# Designing an antibody Fv against a Spiroplasma RpiR-type helix-turn-helix protein

A helical lysine stood out in this site, because the starting antibody met it with packing, hydrogen bonding and a salt bridge at once. It belonged to the target, an HTH rpiR-type domain-containing protein from Spiroplasma, of which the sequence below may be a single domain. Every structure and every effect on binding described here came from computation, not experiment.

Target: MQIEKNIIKKLEEIVLINDKTVKVVIAKTILNLLKDRDDFIINDVANIYFTSVSSITKFCKNLGFAGWKEFYAFLKTEKRRQLY

Starting Fv: VH: EVQLVESGGGLVQPGGSLRLSCAASGFTFSLYSMNWVRQAPGKGLEWVGEIKSSTDSYTTHYAESVKGRFTISRDDSKNSLYLQMNSLKTEDTAVYYCARFFEFIPYGEDDDEDEAPWGQGTTVTVSS VL: DIVMTQTPLSLSVTPGQPASISCKSSQSFPLWLILFSMNWVLQKPGQSPQRLIYEFHILASGVPDRFSGSGSGTDFTLKISRVEAEDVGVYYCMQDVRGTTFGQGTKLEIK

The predicted pose of the binder on its target:
């Protein structure tokens, strides 16, 4: 059984806040990489924003995931559904 | 300061070849997909192609008008983008720009890293 | 492939008056794609193109706030609330969702 998370929609909602908070910047970075790359890792997100891997992990946990790996797996699945 | 500088343009006969270069500075070149865009005299902008970063295995994509004739490559250690043009036609006459389209998230109104740089262009003339 | 259609192709405006340029894409996209894929580019006479608006509504650095961008689905609009002499040039919309496509360009002139 797969739990539907609607992660891309959640990221869109965060990006639309459009302020300078850490969560908005992380969400924008993730969606930019999702657009531009077939694959990316947590360090790609951290390096672009000049922040720590722990900040990205916290972001994922605040969205209800165990960490980056779970978050990313669901994110990629949702991308495939929207584009195929 | 982000800069892109194209070079290698010139006059060439139909059927000839030419190699363009684009030197990048002021940003982490290896993180970005890079693009070539051209503009024929008096005409609009036309995308030529892109090359992805190493994360996407440097995958390339081309406009139909140049497929099979043009090859995009990059050397991340030299911060350089290249366009190899073969079997040139008169309709390839244009100013050629390199450009970065992928954008990192801006911090609002004043973040210099959010510039989408275009180079100054290099002119290619294909004429007999 | 994705076609971007601009209207009008030419615009002559009295200084101080508003201007509006429309761009329509041949395909609709999810919001997260258009957020990072829809741009407006300005090419002033004798210059290289420069980015004017990214994420369809966010002004590039140094662009005055009399410019604005909006859109959804397939329809995107660039507005200038009060046109000034420095706004002369050719305006292109562009998408880079899958490959890159430019609109035909809109030449803005001062009357």
């Amino acid at each position: 059984m797969q739990i539907e998370k609607n992660i891309i929609k959640k990221l869109e909602e965060i990006v639309l806040i459009n302020d300078k908070t850490v969560k908005v910047v992380i969400a924008k970075t993730i969606l930019n990489l999702l657009k531009d790359r077939d694959d990316f890792i947590i360090n790609d997100v951290a390096n672009i924003y000049f922040t720590s891997v722990s900040s990205i992990t916290k972001f994922c946990k605040n969205l209800g995931f165990a960490g980056w790996k779970e978050f990313y797996a669901f994110l990629k699945t949702e991308k495939r559904r929207q584009l195929y | 300061e982000v800069q892109l500088v194209e070079s290698g343009g010139g006059l060439v006969q139909p059927g000839g070849s030419l190699r363009l270069s684009c030197a990048a500075s002021g940003f982490t070149f290896s993180l970005y997909s890079m693009n070539w865009v051209r503009q024929a005299p008096g005409k609009g902008l036309e995308w030529v192609g892109e090359i992805k970063s190493s994360t996407d295995s440097y995958t390339t994509h081309y406009a139909e008008s140049v497929k099979g004739r043009f090859t995009i490559s990059r050397d991340d250690s030299k911060n350089s983008l290249y366009l190899q043009m073969n079997s040139l036609k008169t309709e390839d006459t244009a100013v050629y720009y390199c450009a970065r389209f992928f954008e990192f998230i801006p911090y609002g109104e004043d973040d210099d890293e959010d510039e989408a740089p275009w180079g100054q262009g290099t002119t290619v003339t294909v004429s007999s | 492939d994705i076609v971007m259609t601009q209207t009008p192709l030419s615009l002559s405006v009295t200084p101080g008056q508003p201007a509006s340029i429309s761009c329509k894409s041949s395909q609709s996209f999810p919001l997260w794609l258009i957020l990072f894929s829809m741009n407006w580019v300005l090419q002033k006479p004798g210059q290289s193109p420069q980015r004017l608006i990214y994420e369809f509504h966010i002004l590039a650095s140094g662009v005055p706030d009399r410019f604005s961008g909006s859109g959804s689905g397939t329809d995107f609009t660039l507005k200038i609330s009060r046109v000034e002499a420095e706004d002369v040039g050719v305006y292109y919309c562009m998408q880079d969702v899958r490959g890159t496509t430019f609109g035909q360009g809109t030449k803005l002139e001062i009357k």

Numbering is sequential along each chain and follows no antibody scheme. The lysine was target K35, reached by light-chain L33, F36 and D96. Nearby, light-chain W32 of CDR-L1 lay against target I8, E12, L31, L34, K35 and K79. CDR-H3 covered target V25, I48 and Y49, while CDR-H1 and CDR-H2 faced the charged target residues D36, R37 and D38. Each round began from the best design so far, called the parent sequence.

## Round 1: light-chain S37M

With light-chain S37M, the complex was predicted to form less readily. This CDR-L1 serine had only grazed target K35, and the methionine variant could not be placed reliably on the target. A longer side chain may have crowded the lysine, although no dependable structure showed this. The substitution was discarded.

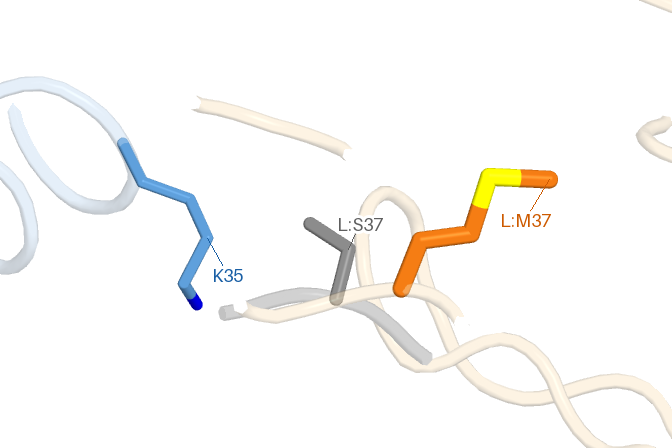
Light-chain S37M beside target K35, with the old side chain in gray, the new one in orange and the target in blue. Here and below, any dashes link polar atoms that lie close in one sampled model; the text goes by what most predictions agree on, which may be fewer bonds.

## Round 2: heavy-chain Y107D + light-chain F36Y

Heavy-chain Y107D + light-chain F36Y appeared to impair modelled binding. Heavy-chain Y107, in CDR-H3, had rested on target V25 and Y49 and hydrogen-bonded to the Y49 backbone. Light-chain F36, in CDR-L1, had covered target K28 and L31, with its backbone bonded to K35.

The variant's binding geometry was uncertain. Both substitutions added polarity where rings had met largely nonpolar surface, a plausible cost, but neither could be blamed individually. The pair was dropped.

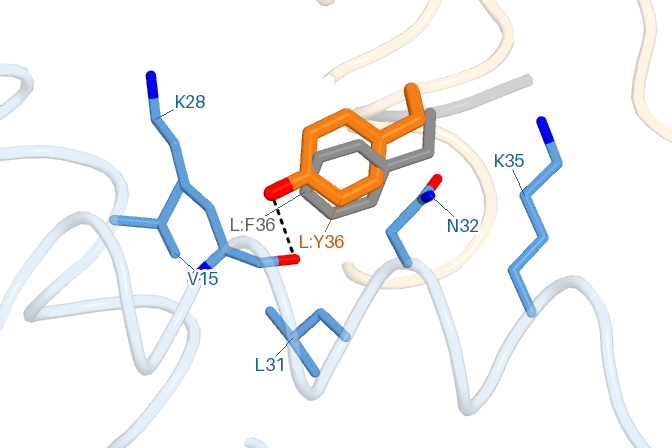
Light-chain F36Y among target V15, K28, L31, N32 and K35.

## Round 3: heavy-chain G108W + E109W

The heavy-chain G108W + E109W variant brought no predicted gain and no loss. Neither CDR-H3 position had held a lasting contact. Afterwards, W108 lay against target V25 and Y49, and W109 against target F50. However, heavy-chain Y107 stopped packing against target Y49, and heavy-chain D110 lost its salt bridge to target K20. The large rings seemed to have traded old contacts for new, and the parent sequence stayed.

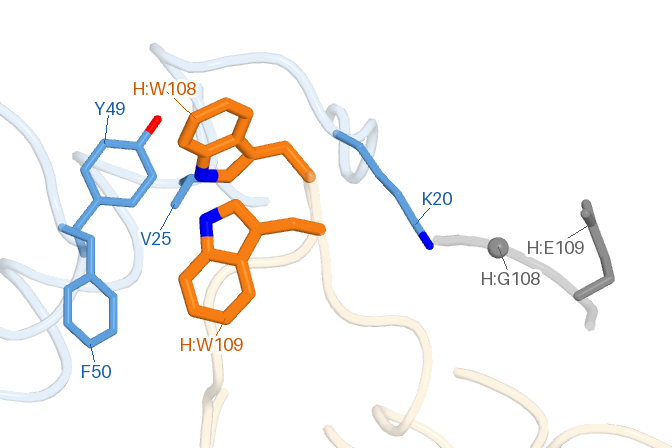
Heavy-chain G108W + E109W with target K20, V25, Y49 and F50, the old binder overlaid on the new pose.

## Round 4: heavy-chain G108L

The computed effect of heavy-chain G108L on binding was neutral. Like the glycine, the leucine found no consistent partner on the target. Elsewhere, heavy-chain Y107 lost its packing against target Y49, and light-chain D96 its salt bridge to target K35, at no evident net cost. The parent sequence kept its glycine.

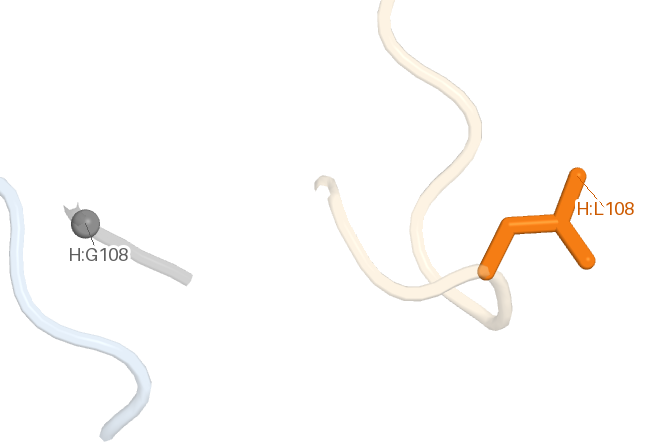
Heavy-chain G108L, the old binder overlaid on the new pose, with no target residue close enough to draw.

## Round 5: heavy-chain D110N

Heavy-chain D110N was predicted to be neutral for binding. The CDR-H3 aspartate had formed a salt bridge with K20 in a target loop, whereas the similarly shaped but uncharged asparagine made no persistent contact. Salt bridges often give little net benefit because water solvates the separated charges well, which may have applied here. The substitution was not retained.

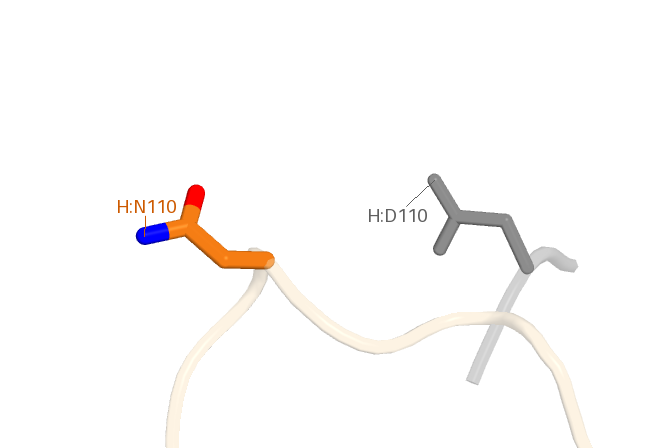
Heavy-chain D110N, the old binder superposed on the new pose, with no target residue in drawing range.

## Round 6: heavy-chain S33D

Heavy-chain S33D matched the parent sequence in predicted binding. The CDR-H1 serine had hydrogen-bonded to target D36. Aspartate, a poor partner for another carboxylate, held no regular contact. The unchanged result suggested that this hydrogen bond contributed little, and the parent sequence stood.

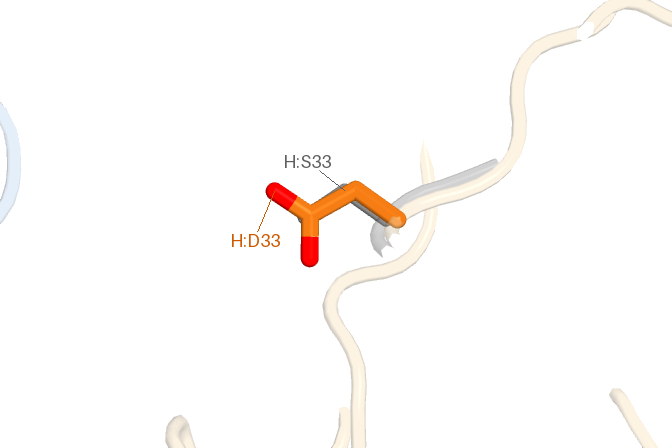
Heavy-chain S33D, the old binder laid over the new pose, with no target residue near enough to show.

## Round 7: light-chain F36I

With light-chain F36I, the complex was expected to form more readily. Phenylalanine had lain against target K28 and L31, with a backbone hydrogen bond to K35. Isoleucine instead packed against target L31, N32 and K35, and neighbouring light-chain L35 gained contact with target E12.

Some interactions disappeared: heavy-chain Y107 packing with target Y49, the heavy-chain D110 bridge to target K20, and light-chain W32 packing with target K79. The smaller, branched side chain probably let CDR-L1 settle against the helix well enough to outweigh them. This variant became the parent sequence.

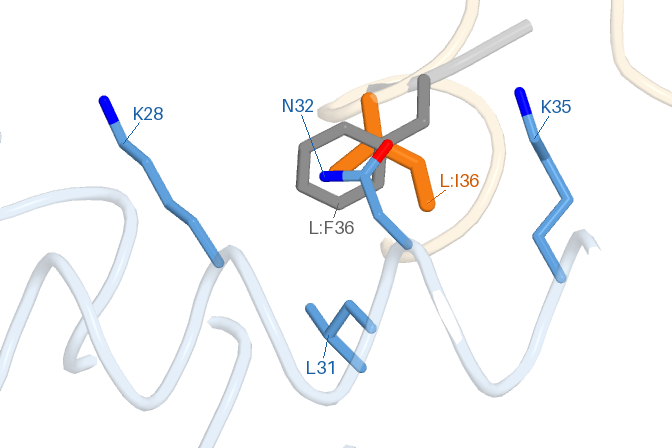
Light-chain F36I with target K28, L31, N32 and K35.

## Round 8: light-chain W32Y + S37G

Light-chain W32Y + S37G appeared to impair predicted binding severely. Light-chain W32 had spanned target I8, E12, L31, L34 and K35, hydrogen-bonding to Q82 and, through its own backbone, to E12. Light-chain S37 had only brushed target K35.

No trustworthy arrangement emerged for the variant. Tyrosine may have been too small to cover the indole's patch, and glycine may have loosened CDR-L1, but this round could not separate the effects. Neither was kept.

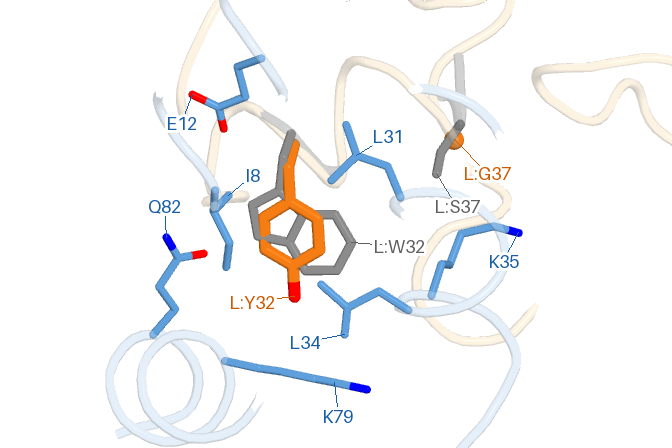
Light-chain W32Y + S37G with target I8, E12, L31, L34, K35, K79 and Q82.

## Round 9: heavy-chain G108L

The heavy-chain G108L variant, now built on light-chain I36, was a keeper, predicted to bind better. Glycine had been in marginal contact with target K20, and leucine had no stable contact of its own, but the Fv shifted on the target. Heavy-chain F104 gained packing with target V25 and K28 while leaving N32, and heavy-chain P106 reached target I48. Target R37 lost its hydrogen bond from heavy-chain T55 and its packing with heavy-chain D56.

Leucine perhaps acted indirectly, by restricting the shapes available to CDR-H3. The same substitution had been neutral in round 4, so its value evidently depended on the surrounding sequence. It joined the parent sequence.

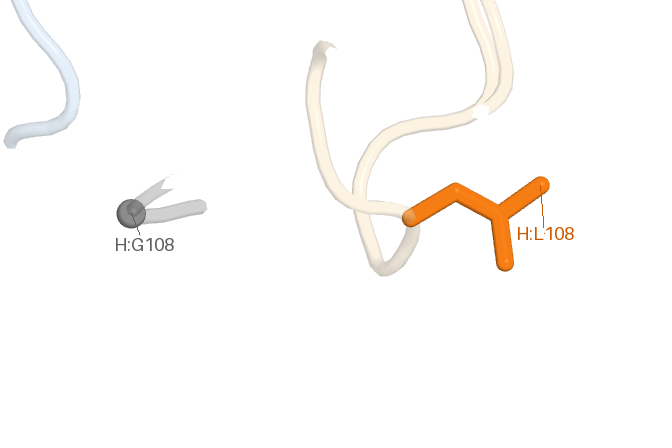
Heavy-chain G108L, the old binder superposed on the new pose, with no target residue close enough to appear.

## Round 10: light-chain E55Y

The modelled effect of light-chain E55Y on binding was negative. The CDR-L2 glutamate had formed a salt bridge with target K28. Tyrosine lay along that lysine and hydrogen-bonded to target N32, but these contacts apparently did not repay the lost charge pairing. Unlike the bridge removed in round 5, this one seemed to matter, and the glutamate stayed.

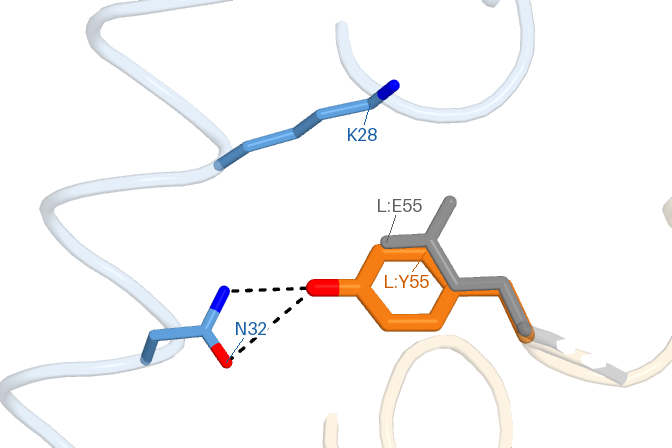
Light-chain E55Y with target K28 and N32.

## Round 11: light-chain L33Y

Light-chain L33Y was predicted to be strongly detrimental to binding. The CDR-L1 leucine had packed against target K35, whose hydrocarbon stem suits an aliphatic neighbour. The tyrosine variant yielded no reliable complex, so a poor fit of the longer, rigid ring remained only an inference. Leucine was retained.

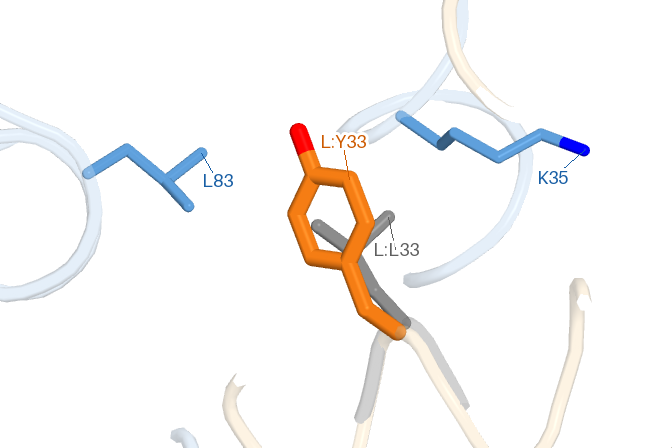
Light-chain L33Y with target K35 and L83.

## Round 12: heavy-chain Y107L

Heavy-chain Y107L underperformed the parent sequence in computed binding. By this stage the CDR-H3 tyrosine rested on target F50, and leucine did the same, so the contacts did not explain the loss. An aromatic ring may simply have suited that aromatic neighbour better. The substitution was rejected.

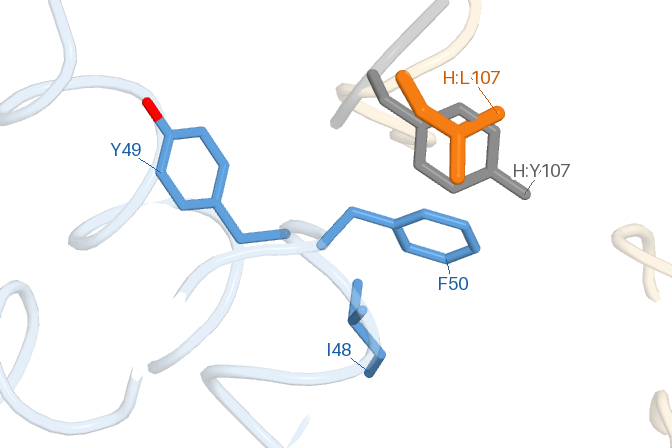
Heavy-chain Y107L with target I48, Y49 and F50.

## Round 13: heavy-chain K52R + D56H

With heavy-chain K52R + D56H, the complex was predicted to form more readily. In the parent's CDR-H2, K52 had scarcely reached target D36, while D56 had formed a salt bridge with target R37. Afterwards, heavy-chain R52 bridged to target D36, and heavy-chain H56 only skimmed target D36 and R37.

Arginine's broad guanidinium group may have engaged the carboxylate better, and removing an acid may have eased repulsion near it. Neither substitution was tested alone, so the credit belonged to the pair, and both were carried forward.

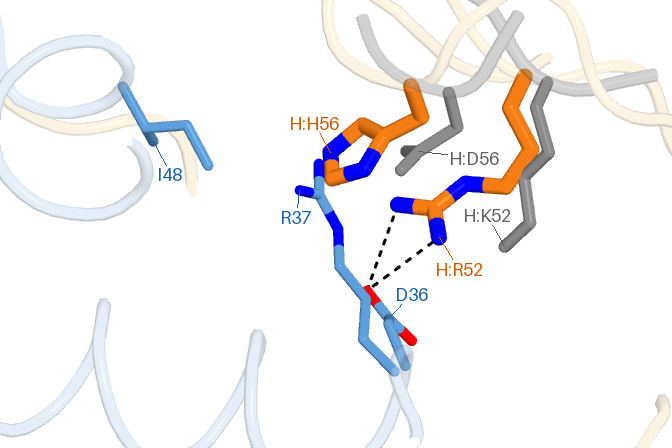
Heavy-chain K52R + D56H with target D36, R37 and I48.

## Round 14: light-chain S37G

Light-chain S37G appeared to weaken modelled binding. In the current parent sequence, this serine hydrogen-bonded to target K35. Glycine, lacking the hydroxyl, made no lasting contact, and the salt bridge from light-chain D96 to that lysine also vanished. The serine probably helped hold the lysine toward the aspartate, and it was kept.

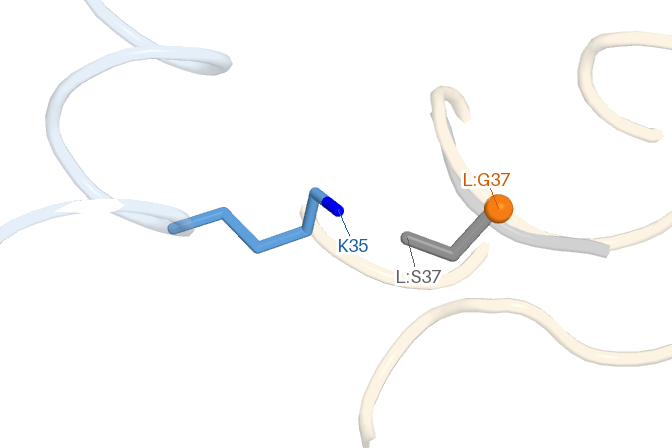
Light-chain S37G beside target K35.

## Round 15: light-chain S37W

The light-chain S37W variant was one to drop, predicted to bind far worse. Tryptophan replaced the serine's hydrogen bond to target K35 with a glancing contact, and light-chain D96 again lost its salt bridge. Glycine had lost the same interactions at a smaller cost, so bulk probably added its own penalty. Together with the methionine result, this suggested a position suited to a small side chain able to hydrogen-bond.

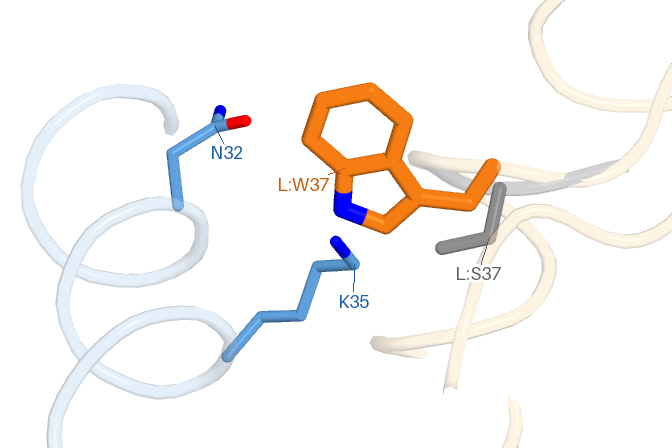
Light-chain S37W with target N32 and K35.

## Round 16: heavy-chain T55Y + light-chain W32I

The predicted effect of heavy-chain T55Y + light-chain W32I on binding was strongly negative. Heavy-chain T55, in CDR-H2, had been packing against target I48. Light-chain W32 had still covered target I8, E12, L31, L34 and K35, with hydrogen bonds to E12 and Q82.

The variant could not be positioned with confidence. Isoleucine lacks the indole's breadth and its hydrogen-bond donor, a plausible cause, but the bulky heavy-chain tyrosine could also have contributed. The pair was discarded.

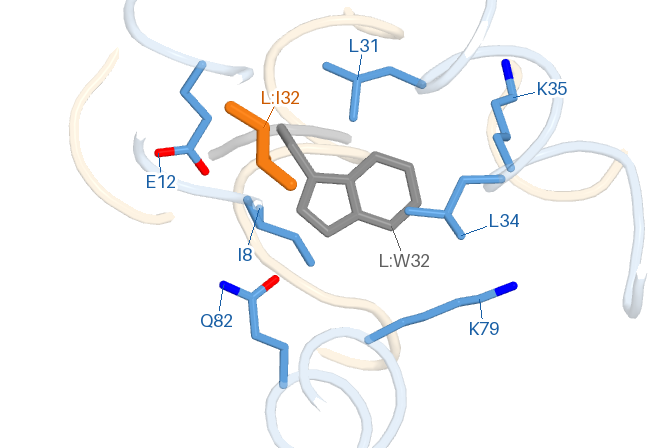
Light-chain W32I, laid onto the earlier design's pose, with target I8, E12, L31, L34, K35, K79 and Q82.

## The final design and what the target wants

The best design arose in round 13 and carried light-chain F36I with heavy-chain K52R + D56H + G108L. Its predicted binding was far better than that of the starting Fv, and its interface was modelled with confidence.

Final Fv: VH: EVQLVESGGGLVQPGGSLRLSCAASGFTFSLYSMNWVRQAPGKGLEWVGEIRSSTHSYTTHYAESVKGRFTISRDDSKNSLYLQMNSLKTEDTAVYYCARFFEFIPYLEDDDEDEAPWGQGTTVTVSS VL: DIVMTQTPLSLSVTPGQPASISCKSSQSFPLWLILISMNWVLQKPGQSPQRLIYEFHILASGVPDRFSGSGSGTDFTLKISRVEAEDVGVYYCMQDVRGTTFGQGTKLEIK

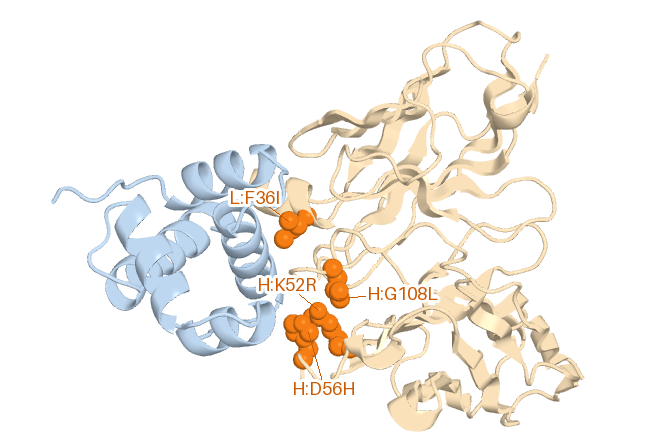
The whole final complex, with the target in pale blue, the binder in pale orange and the side chains that differ from the start as orange spheres.

The predictions favored a close light-chain fit around target K35: aliphatic side chains at L33 and I36, a small hydroxyl at S37, and an accompanying acid at D96. Beside them, light-chain W32 supplied a broad aromatic face to target I8, E12, L31 and L34. Both variants lacking it fared far worse, although each carried another substitution.

Among charges, the predictions favored light-chain E55 opposite target K28, and heavy-chain R52, introduced with H56, opposite target D36. The contacts of heavy-chain S33 and D110 seemed dispensable when tested. Over target V25, I48 and Y49, the preferred CDR-H3 presented the rings of heavy-chain F104, P106 and Y107, with L108 apparently helping indirectly once light-chain I36 was present.

The predictions argued against bulk or glycine at light-chain 37, tyrosine at light-chain 33 or 55, and loss of the aromatic ring at heavy-chain 107. They gave no reward for adding tryptophans at heavy-chain 108 and 109, and on the whole favored well-fitted side chains over merely larger ones.